Researcher: A phenylalanine on a helix of the target, a KOW domain-containing protein from Burkholderiaceae, sits ringed by side chains of the nanobody designed to bind it.

The target sequence is: MQVNTFRTGDKVMVVAKDEFYAYIDGWRGRVGSRDGLPDGYVRVECVDEGIDKQFFVPCDQVALLVGR

The starting binder, our first baseline, is: QVQLQESGGGLVQAGGSLRLSCAASGNIFNIIAMGWYRQAPGKERELVAGIGSGGRTTYADSVKGRFTISRDNAKNTVYLQMNSLKPEDTAVYYCAVAILLRGPTISFYIYWGQGTQVTVSS

Computed backbone of the complex, before any changes:
Amino acid sequence: MQVNTFRTGDKVMVVAKDEFYAYIDGWRGRVGSRDGLPDGYVRVECVDEGIDKQFFVPCDQVALLVGR
Amino acid sequence: QVQLQESGGGLVQAGGSLRLSCAASGNIFNIIAMGWYRQAPGKERELVAGIGSGGRTTYADSVKGRFTISRDNAKNTVYLQMNSLKPEDTAVYYCAVAILLRGPTISFYIYWGQGTQVTVSS
């Protein structure tokens, strides 16, 4: 597991490496609060068809998006 | 809504066996993957075993040959048979389920169980 260096609000994309996250591979979102997260996980907040969602994603399956 | 019923776990001597189960219920359209992650004190939560909709299995290297994951699709239940247990297997085991739910639209979610303690004494 990578050390979690993400900050709340960071723009991110899911880069899936297993079947649990394959469905959301390539989804974009923002890093949410660290409260209640397992060590080595990122809360990825995203919108899916108008519905706000969040996923606990291992750090090594999340990529920082460069941009504004 | 989805509810996860976890069972199994407990205290066992090294070399012993345990069987975990996790049943998913609710307004389920399709289950993409089921399995277990585990977390020991001071360590990150790691994938132990998973089984996909096509029956493909995945195991952490540390459990290969000792653990077997299987699934009863009619009951939306996944089982983890843990043999030849070692003290290093001591952890809280969390059922994880990646699911498509039926609703106004079909929607994807990942659900996590509350966790089951497994303790392997030397």

Modeller: That residue is target Phe20, surrounded by binder Ala33, Tyr37, Leu47, Ala96 and Ala98, numbering sequentially along each chain. All structures and binding effects here are computed, not measured.

Researcher: The first binder mutant has histidine in place of Arg56, which grazes target Glu19 from CDR2, and arginine in place of Tyr109, which rests on target Lys53 from CDR3. Is that beneficial?

Modeller: No, it is predicted to be highly detrimental, and no reliable pose emerges. Arginine may be repelled by target Lys53, though either mutation could be responsible.

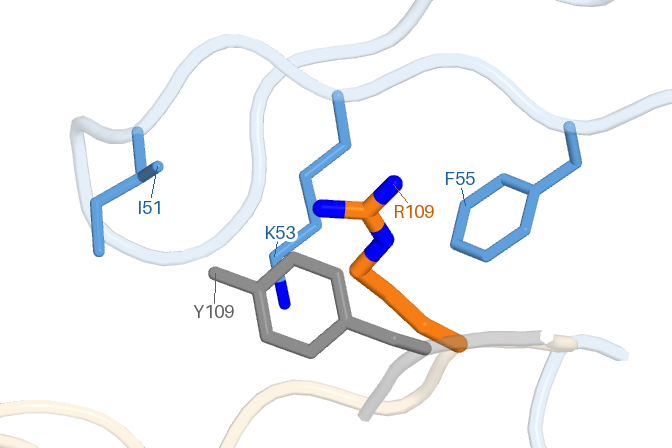
Arginine (orange) in place of Tyr109 (gray), overlaid on the baseline pose, with target Ile51, Lys53 and Phe55 (blue). These views use one predicted model apiece and draw its polar contacts as dashes; only those that persist from model to model count as bonds in the text.

Researcher: Take glutamine in place of Arg56 and valine in place of Thr58. Both original CDR2 residues brush target Glu19. Does this mutant bind more or less avidly?

Modeller: Far less avidly, the prediction says, with its placement uncertain. Removing a positive charge and a hydroxyl may leave that glutamate in poorer surroundings.

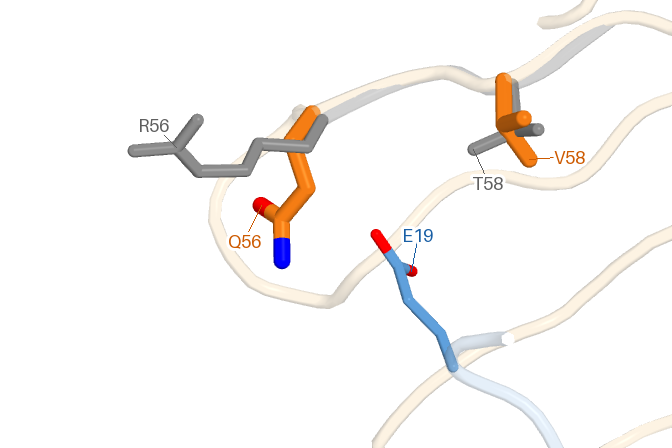
Glutamine in place of Arg56 and valine in place of Thr58, overlaid on the baseline pose near target Glu19.

Researcher: Would alanine in place of Gly50, which skims target Phe20, and valine in place of Ile106, which has no steady contact, tighten or loosen the grip?

Modeller: Neither, as modelled, so the baseline stays. Binder Ala50 now meets target Phe20, while binder Val106 still lacks a partner. The added contact brings no evident gain.

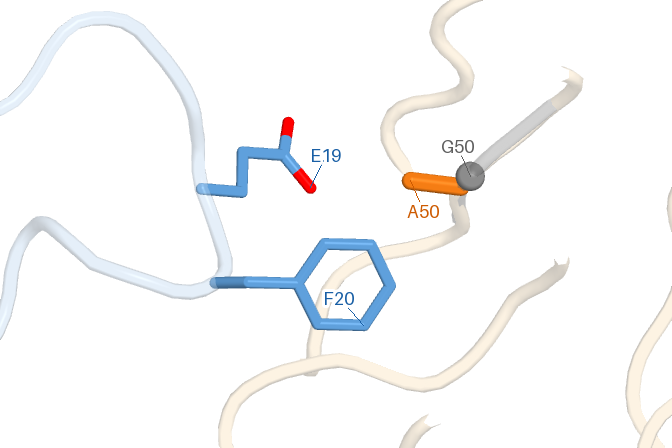
Alanine in place of Gly50, with target Glu19 and Phe20.

Researcher: In CDR1, Ala33 lies against target Glu19 and Phe20, and Met34 just reaches that ring. What do lysine in place of Ala33 and arginine in place of Met34 do to affinity?

Modeller: They sharply reduce predicted affinity, leaving no dependable pose. Long, charged side chains probably fit badly around an aromatic ring.

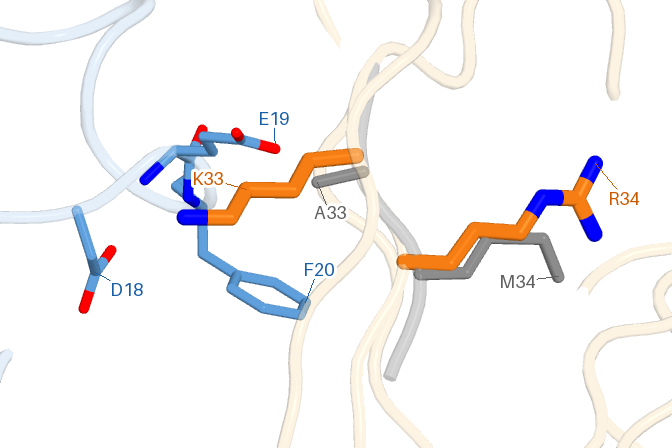
Lysine in place of Ala33 and arginine in place of Met34, overlaid on the baseline pose by target Asp18, Glu19 and Phe20.

Researcher: Consider serine in place of Gly52, whose backbone hydrogen-bonds to target Glu19, and valine in place of Leu100, which touches target Tyr23. Stronger or weaker?

Modeller: Much weaker in the prediction, with the contacts unresolved. Serine might disturb the CDR2 backbone, or the shorter valine might fall short of the tyrosine.

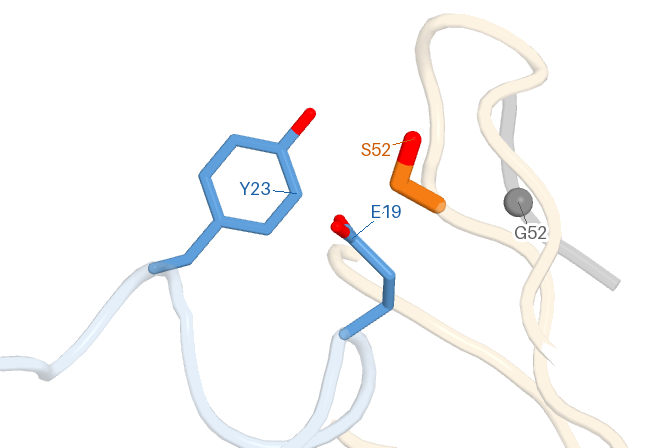
Serine in place of Gly52, with target Glu19 and Tyr23.

Researcher: In CDR3, Ser107 and the Phe108 backbone hydrogen-bond to target Lys53, while the ring meets target Tyr23, Ile24 and Phe55. Are glutamine in place of Ser107 and leucine in place of Phe108 beneficial?

Modeller: No, computed binding is far worse, without a trustworthy pose. Leucine may underfill that hydrophobic patch, and glutamine may be too long for serine's hydrogen bond.

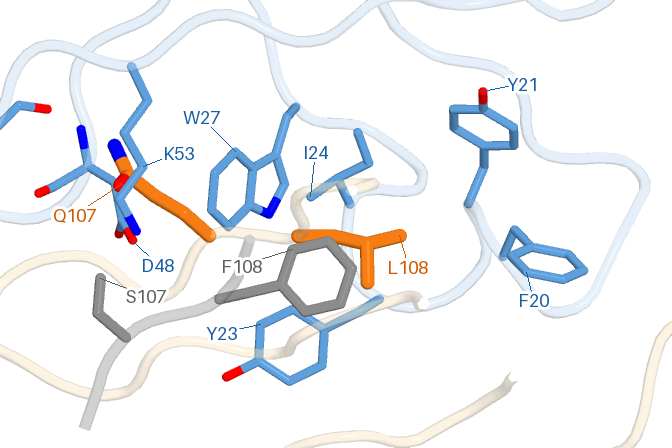
Glutamine in place of Ser107 and leucine in place of Phe108, overlaid on the baseline pose near target Tyr23, Ile24 and Lys53.

Researcher: With leucine in place of Ala98, which contacts target Phe20, and asparagine in place of Ser107, the partner of target Lys53, is binding more or less avid?

Modeller: It is expected to be far less avid. The arrangement is uncertain, but leucine could crowd the target's ring, or asparagine could misalign the hydrogen bond.

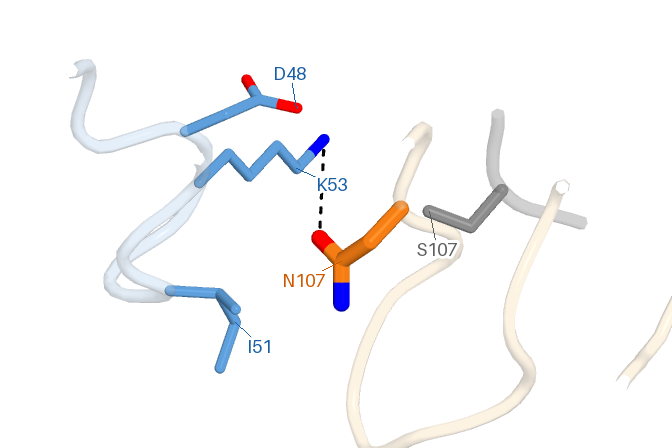
Asparagine in place of Ser107, with target Asp48, Ile51 and Lys53.

Researcher: Would asparagine in place of Gly52, backbone-bonded to target Glu19, and tyrosine in place of Phe108, on the target's hydrophobic patch, tighten or loosen the grip?

Modeller: Loosen it, by prediction, and no clear pose results. Burying a hydroxyl can be costly, and binder position 52 may need glycine's flexibility.

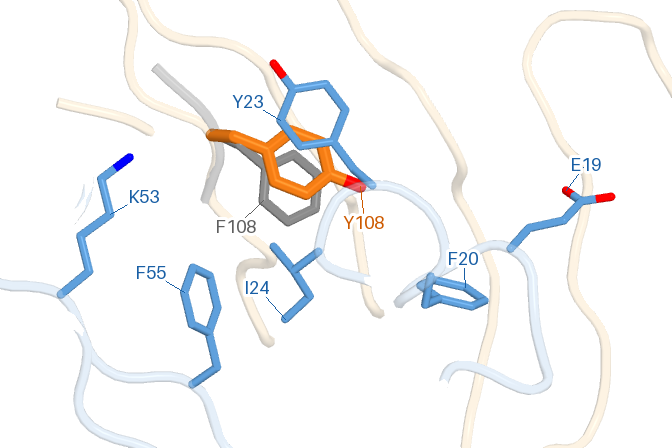
Tyrosine in place of Phe108, overlaid on the baseline pose near target Tyr23, Ile24 and Phe55.

Researcher: What happens to affinity with leucine in place of Phe108, on that same patch, and valine in place of Tyr109, against target Lys53?

Modeller: Modelled affinity falls steeply, and the binder cannot be placed reliably. Shrinking neighbouring aromatic residues together probably removes too much packing surface.

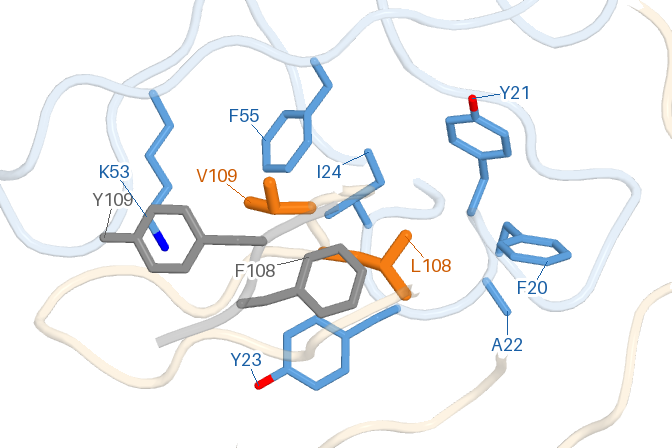
Leucine in place of Phe108 and valine in place of Tyr109, overlaid on the baseline pose near target Tyr23, Lys53 and Phe55.

Researcher: Now pair valine in place of Tyr109, again by target Lys53, with aspartate in place of Asn30, a CDR1 residue without steady contact. Stronger or weaker?

Modeller: Much weaker, as computed, with no settled pose. Both mutants with this valine fare badly, hinting that it replaces the ring poorly, although neither isolates it.

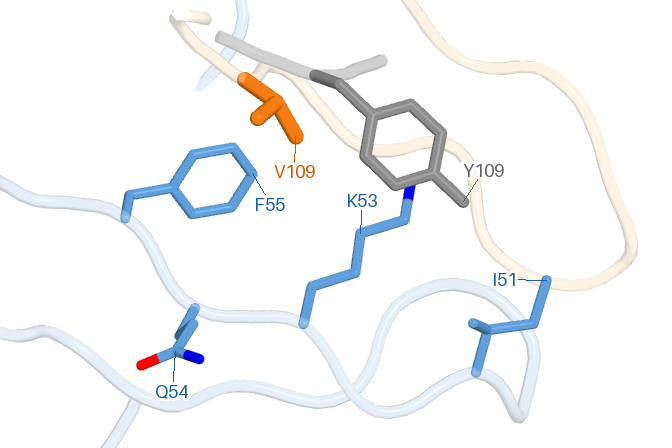
Valine in place of Tyr109, overlaid on the baseline pose near target Lys53, Gln54 and Phe55.

Researcher: In CDR3, can leucine in place of Ala96, which touches target Phe20, and valine in place of Ile110, which touches target Tyr21 and Phe55, be considered beneficial?

Modeller: Yes, the predicted gain is large, and this becomes the baseline. The pose shifts: both new side chains meet target Phe20, and the valine also meets target Tyr21. Binder Ile32 gains target Tyr23, and binder Thr105 gains target Asp52 and Lys53. Binder Ala33, Glu44 and Arg45 lose target Glu19, Gly40 and Pro38, respectively. Enlarging one side chain while trimming another may seat the target's ring better.

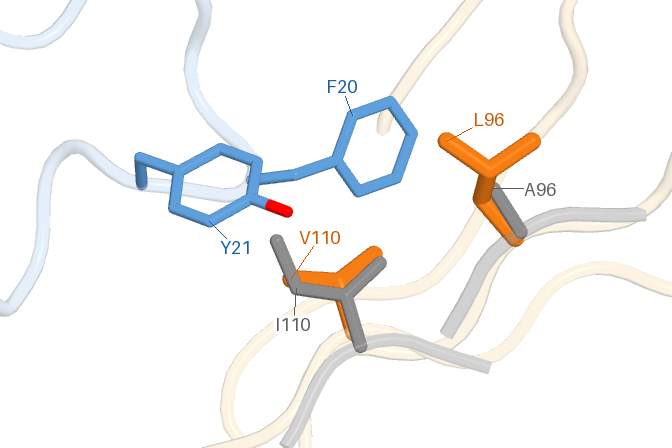
Leucine in place of Ala96 and valine in place of Ile110, with target Phe20 and Tyr21 and the old binder overlaid on the new pose.

Researcher: Binder Thr105 now lies along target Asp52, Lys53 and Gln54, and binder Ser107 hydrogen-bonds to that glutamine. With aspartate in place of Thr105 and isoleucine in place of Ser107, is binding more or less avid?

Modeller: Far less avid in the prediction, which offers no credible pose. Aspartate may repel target Asp52, and isoleucine's side chain cannot hydrogen-bond.

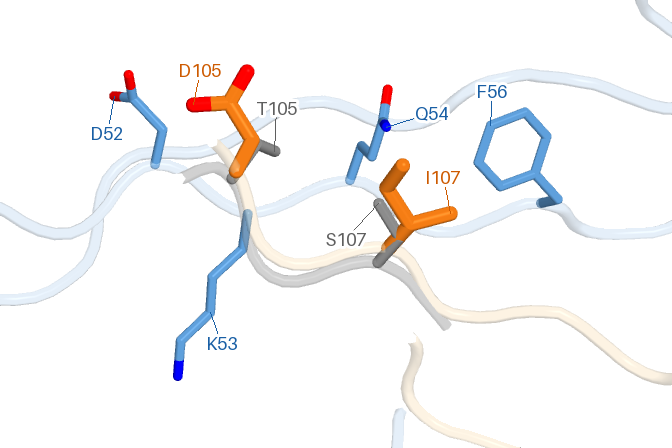
Aspartate in place of Thr105 and isoleucine in place of Ser107, overlaid on the baseline pose near target Asp52, Lys53 and Gln54.

Researcher: Would threonine in place of Ile32, against target Tyr23, and alanine in place of Gly50, currently without steady contact, tighten or loosen the grip?

Modeller: Tighten it, as modelled, and both mutations join the baseline. Threonine keeps target Tyr23, and alanine meets target Glu19 and Phe20. Binder Arg56 gains a salt bridge to target Glu19, while binder Ser107 loses its packing against target Gln54. Alanine showed no benefit in its earlier pairing, so the shifted pose or the threonine may matter.

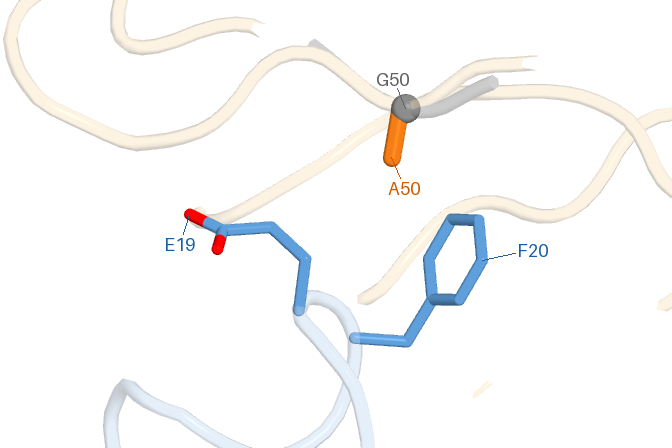
Alanine in place of Gly50, with target Glu19 and Phe20.

Researcher: Binder Phe108 now nestles among target Tyr21, Tyr23, Ile24 and Phe55, its backbone paired with target Gln54 and Phe56. What do glutamine in place of Phe108 and serine in place of Tyr109, which leans on target Phe56, do to affinity?

Modeller: They greatly reduce computed affinity, and the pose is undetermined. Smaller, polar side chains would presumably leave those hydrophobic surfaces poorly covered.

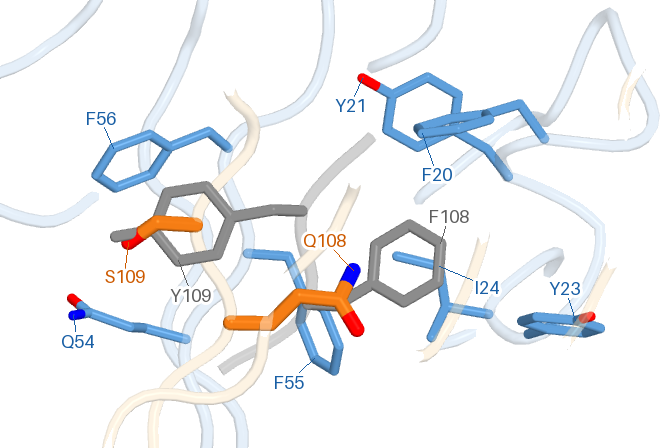
Glutamine in place of Phe108 and serine in place of Tyr109, with target Tyr21, Tyr23, Ile24, Phe55 and Phe56.

Researcher: Binder Ile106 touches target Ile51 and pairs backbones with target Asp52 and Gln54. Take valine in place of Ile106, plus isoleucine in place of Tyr109, on target Phe56. Stronger or weaker?

Modeller: Stronger, by prediction, so both enter the baseline. The new residues keep the same partners, so contacts do not explain the gain. Isoleucine's branching might suit this strand-like stretch.

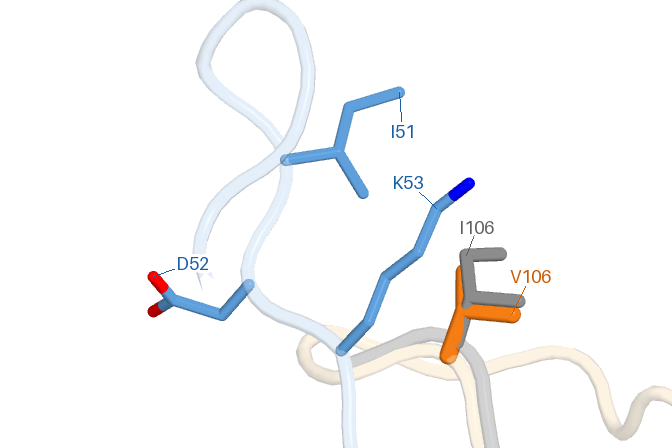
Valine in place of Ile106, with target Ile51, Asp52 and Lys53.

Researcher: Is there a benefit from isoleucine in place of Ala50, against target Glu19 and Phe20, with tyrosine in place of Pro104, which grazes target Asp52?

Modeller: No, expected binding is far poorer, with no convincing pose. Isoleucine may overfill the space, or losing proline may relax CDR3.

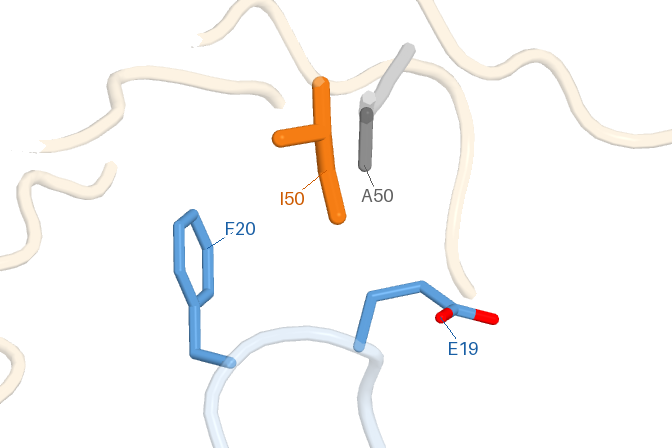
Isoleucine in place of Ala50, with target Glu19 and Phe20.

Researcher: With phenylalanine in place of Leu96, on target Phe20, and methionine in place of Ile109, on target Phe56, does it bind more or less avidly?

Modeller: Much less avidly, as modelled, and its position is unclear. The new ring may crowd target Phe20, while flexible methionine may support the backbone pairing less well.

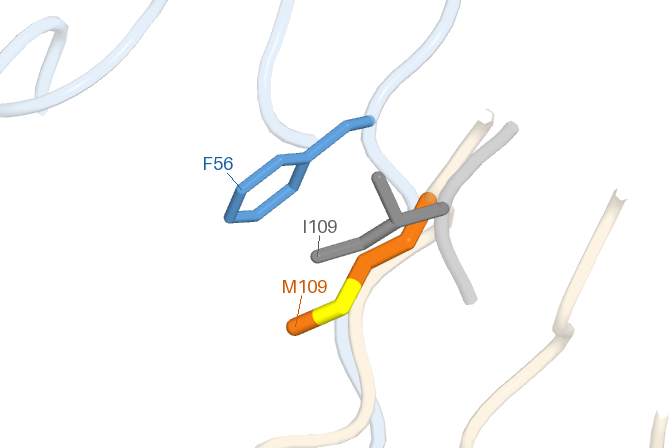
Methionine in place of Ile109, overlaid on the baseline pose beside target Phe56.

Researcher: Would isoleucine in place of Thr32, on target Tyr23, and tyrosine in place of Val110, on target Phe20 and Tyr21, tighten or loosen the grip?

Modeller: Loosen it greatly in the prediction, with no firm pose. Earlier baselines accommodate that isoleucine, so the bulky tyrosine is the likelier cause.

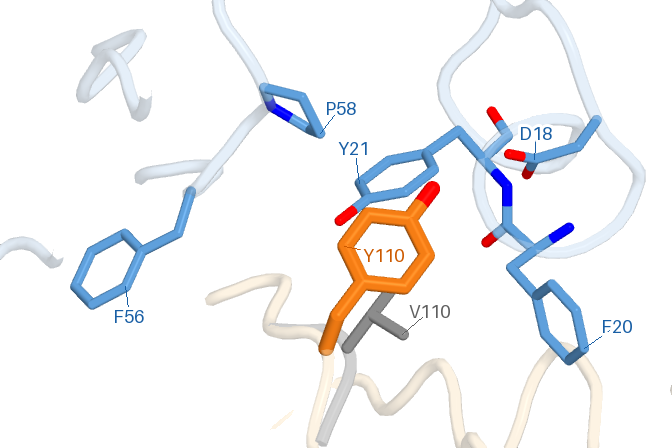
Tyrosine in place of Val110, overlaid on the baseline pose near target Phe20 and Tyr21.

Researcher: Which design is best overall?

Modeller: The one with threonine in place of Ile32, alanine in place of Gly50, leucine in place of Ala96, valine in place of Ile106, isoleucine in place of Tyr109 and valine in place of Ile110. Its predicted binding far exceeds the starting design's, and its interface is modelled with confidence.

Its sequence is: QVQLQESGGGLVQAGGSLRLSCAASGNIFNITAMGWYRQAPGKERELVAAIGSGGRTTYADSVKGRFTISRDNAKNTVYLQMNSLKPEDTAVYYCLVAILLRGPTVSFIVYWGQGTQVTVSS

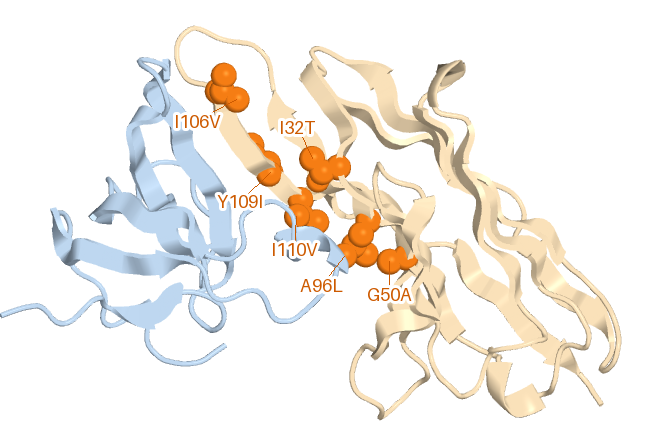
The whole final complex, with the target pale blue, the binder pale orange and side chains differing from the start as orange spheres.

Researcher: What does this target want from a binder?

Modeller: The predictions favor a closely fitted hydrophobic pocket for target Phe20: binder Tyr37, Leu47, Leu96 and Val110, with small alanines at 33, 50 and 98. At its rim, binder Arg56 offers target Glu19 a positive charge, while binder Thr32 and Leu100 meet target Tyr23.

They also favor CDR3 pairing with the target's strand through the backbones of binder Val106 and Phe108. That stretch does best with phenylalanine at 108, isoleucine at 109 against target Phe56, and small hydroxyl-bearing residues at 105 and 107.

They disfavor charge or excess bulk in the pocket, an acid facing target Asp52, and replacing binder Gly52, Arg56, Ser107 or Phe108. Because the mutations come in pairs, each single-position preference remains an inference.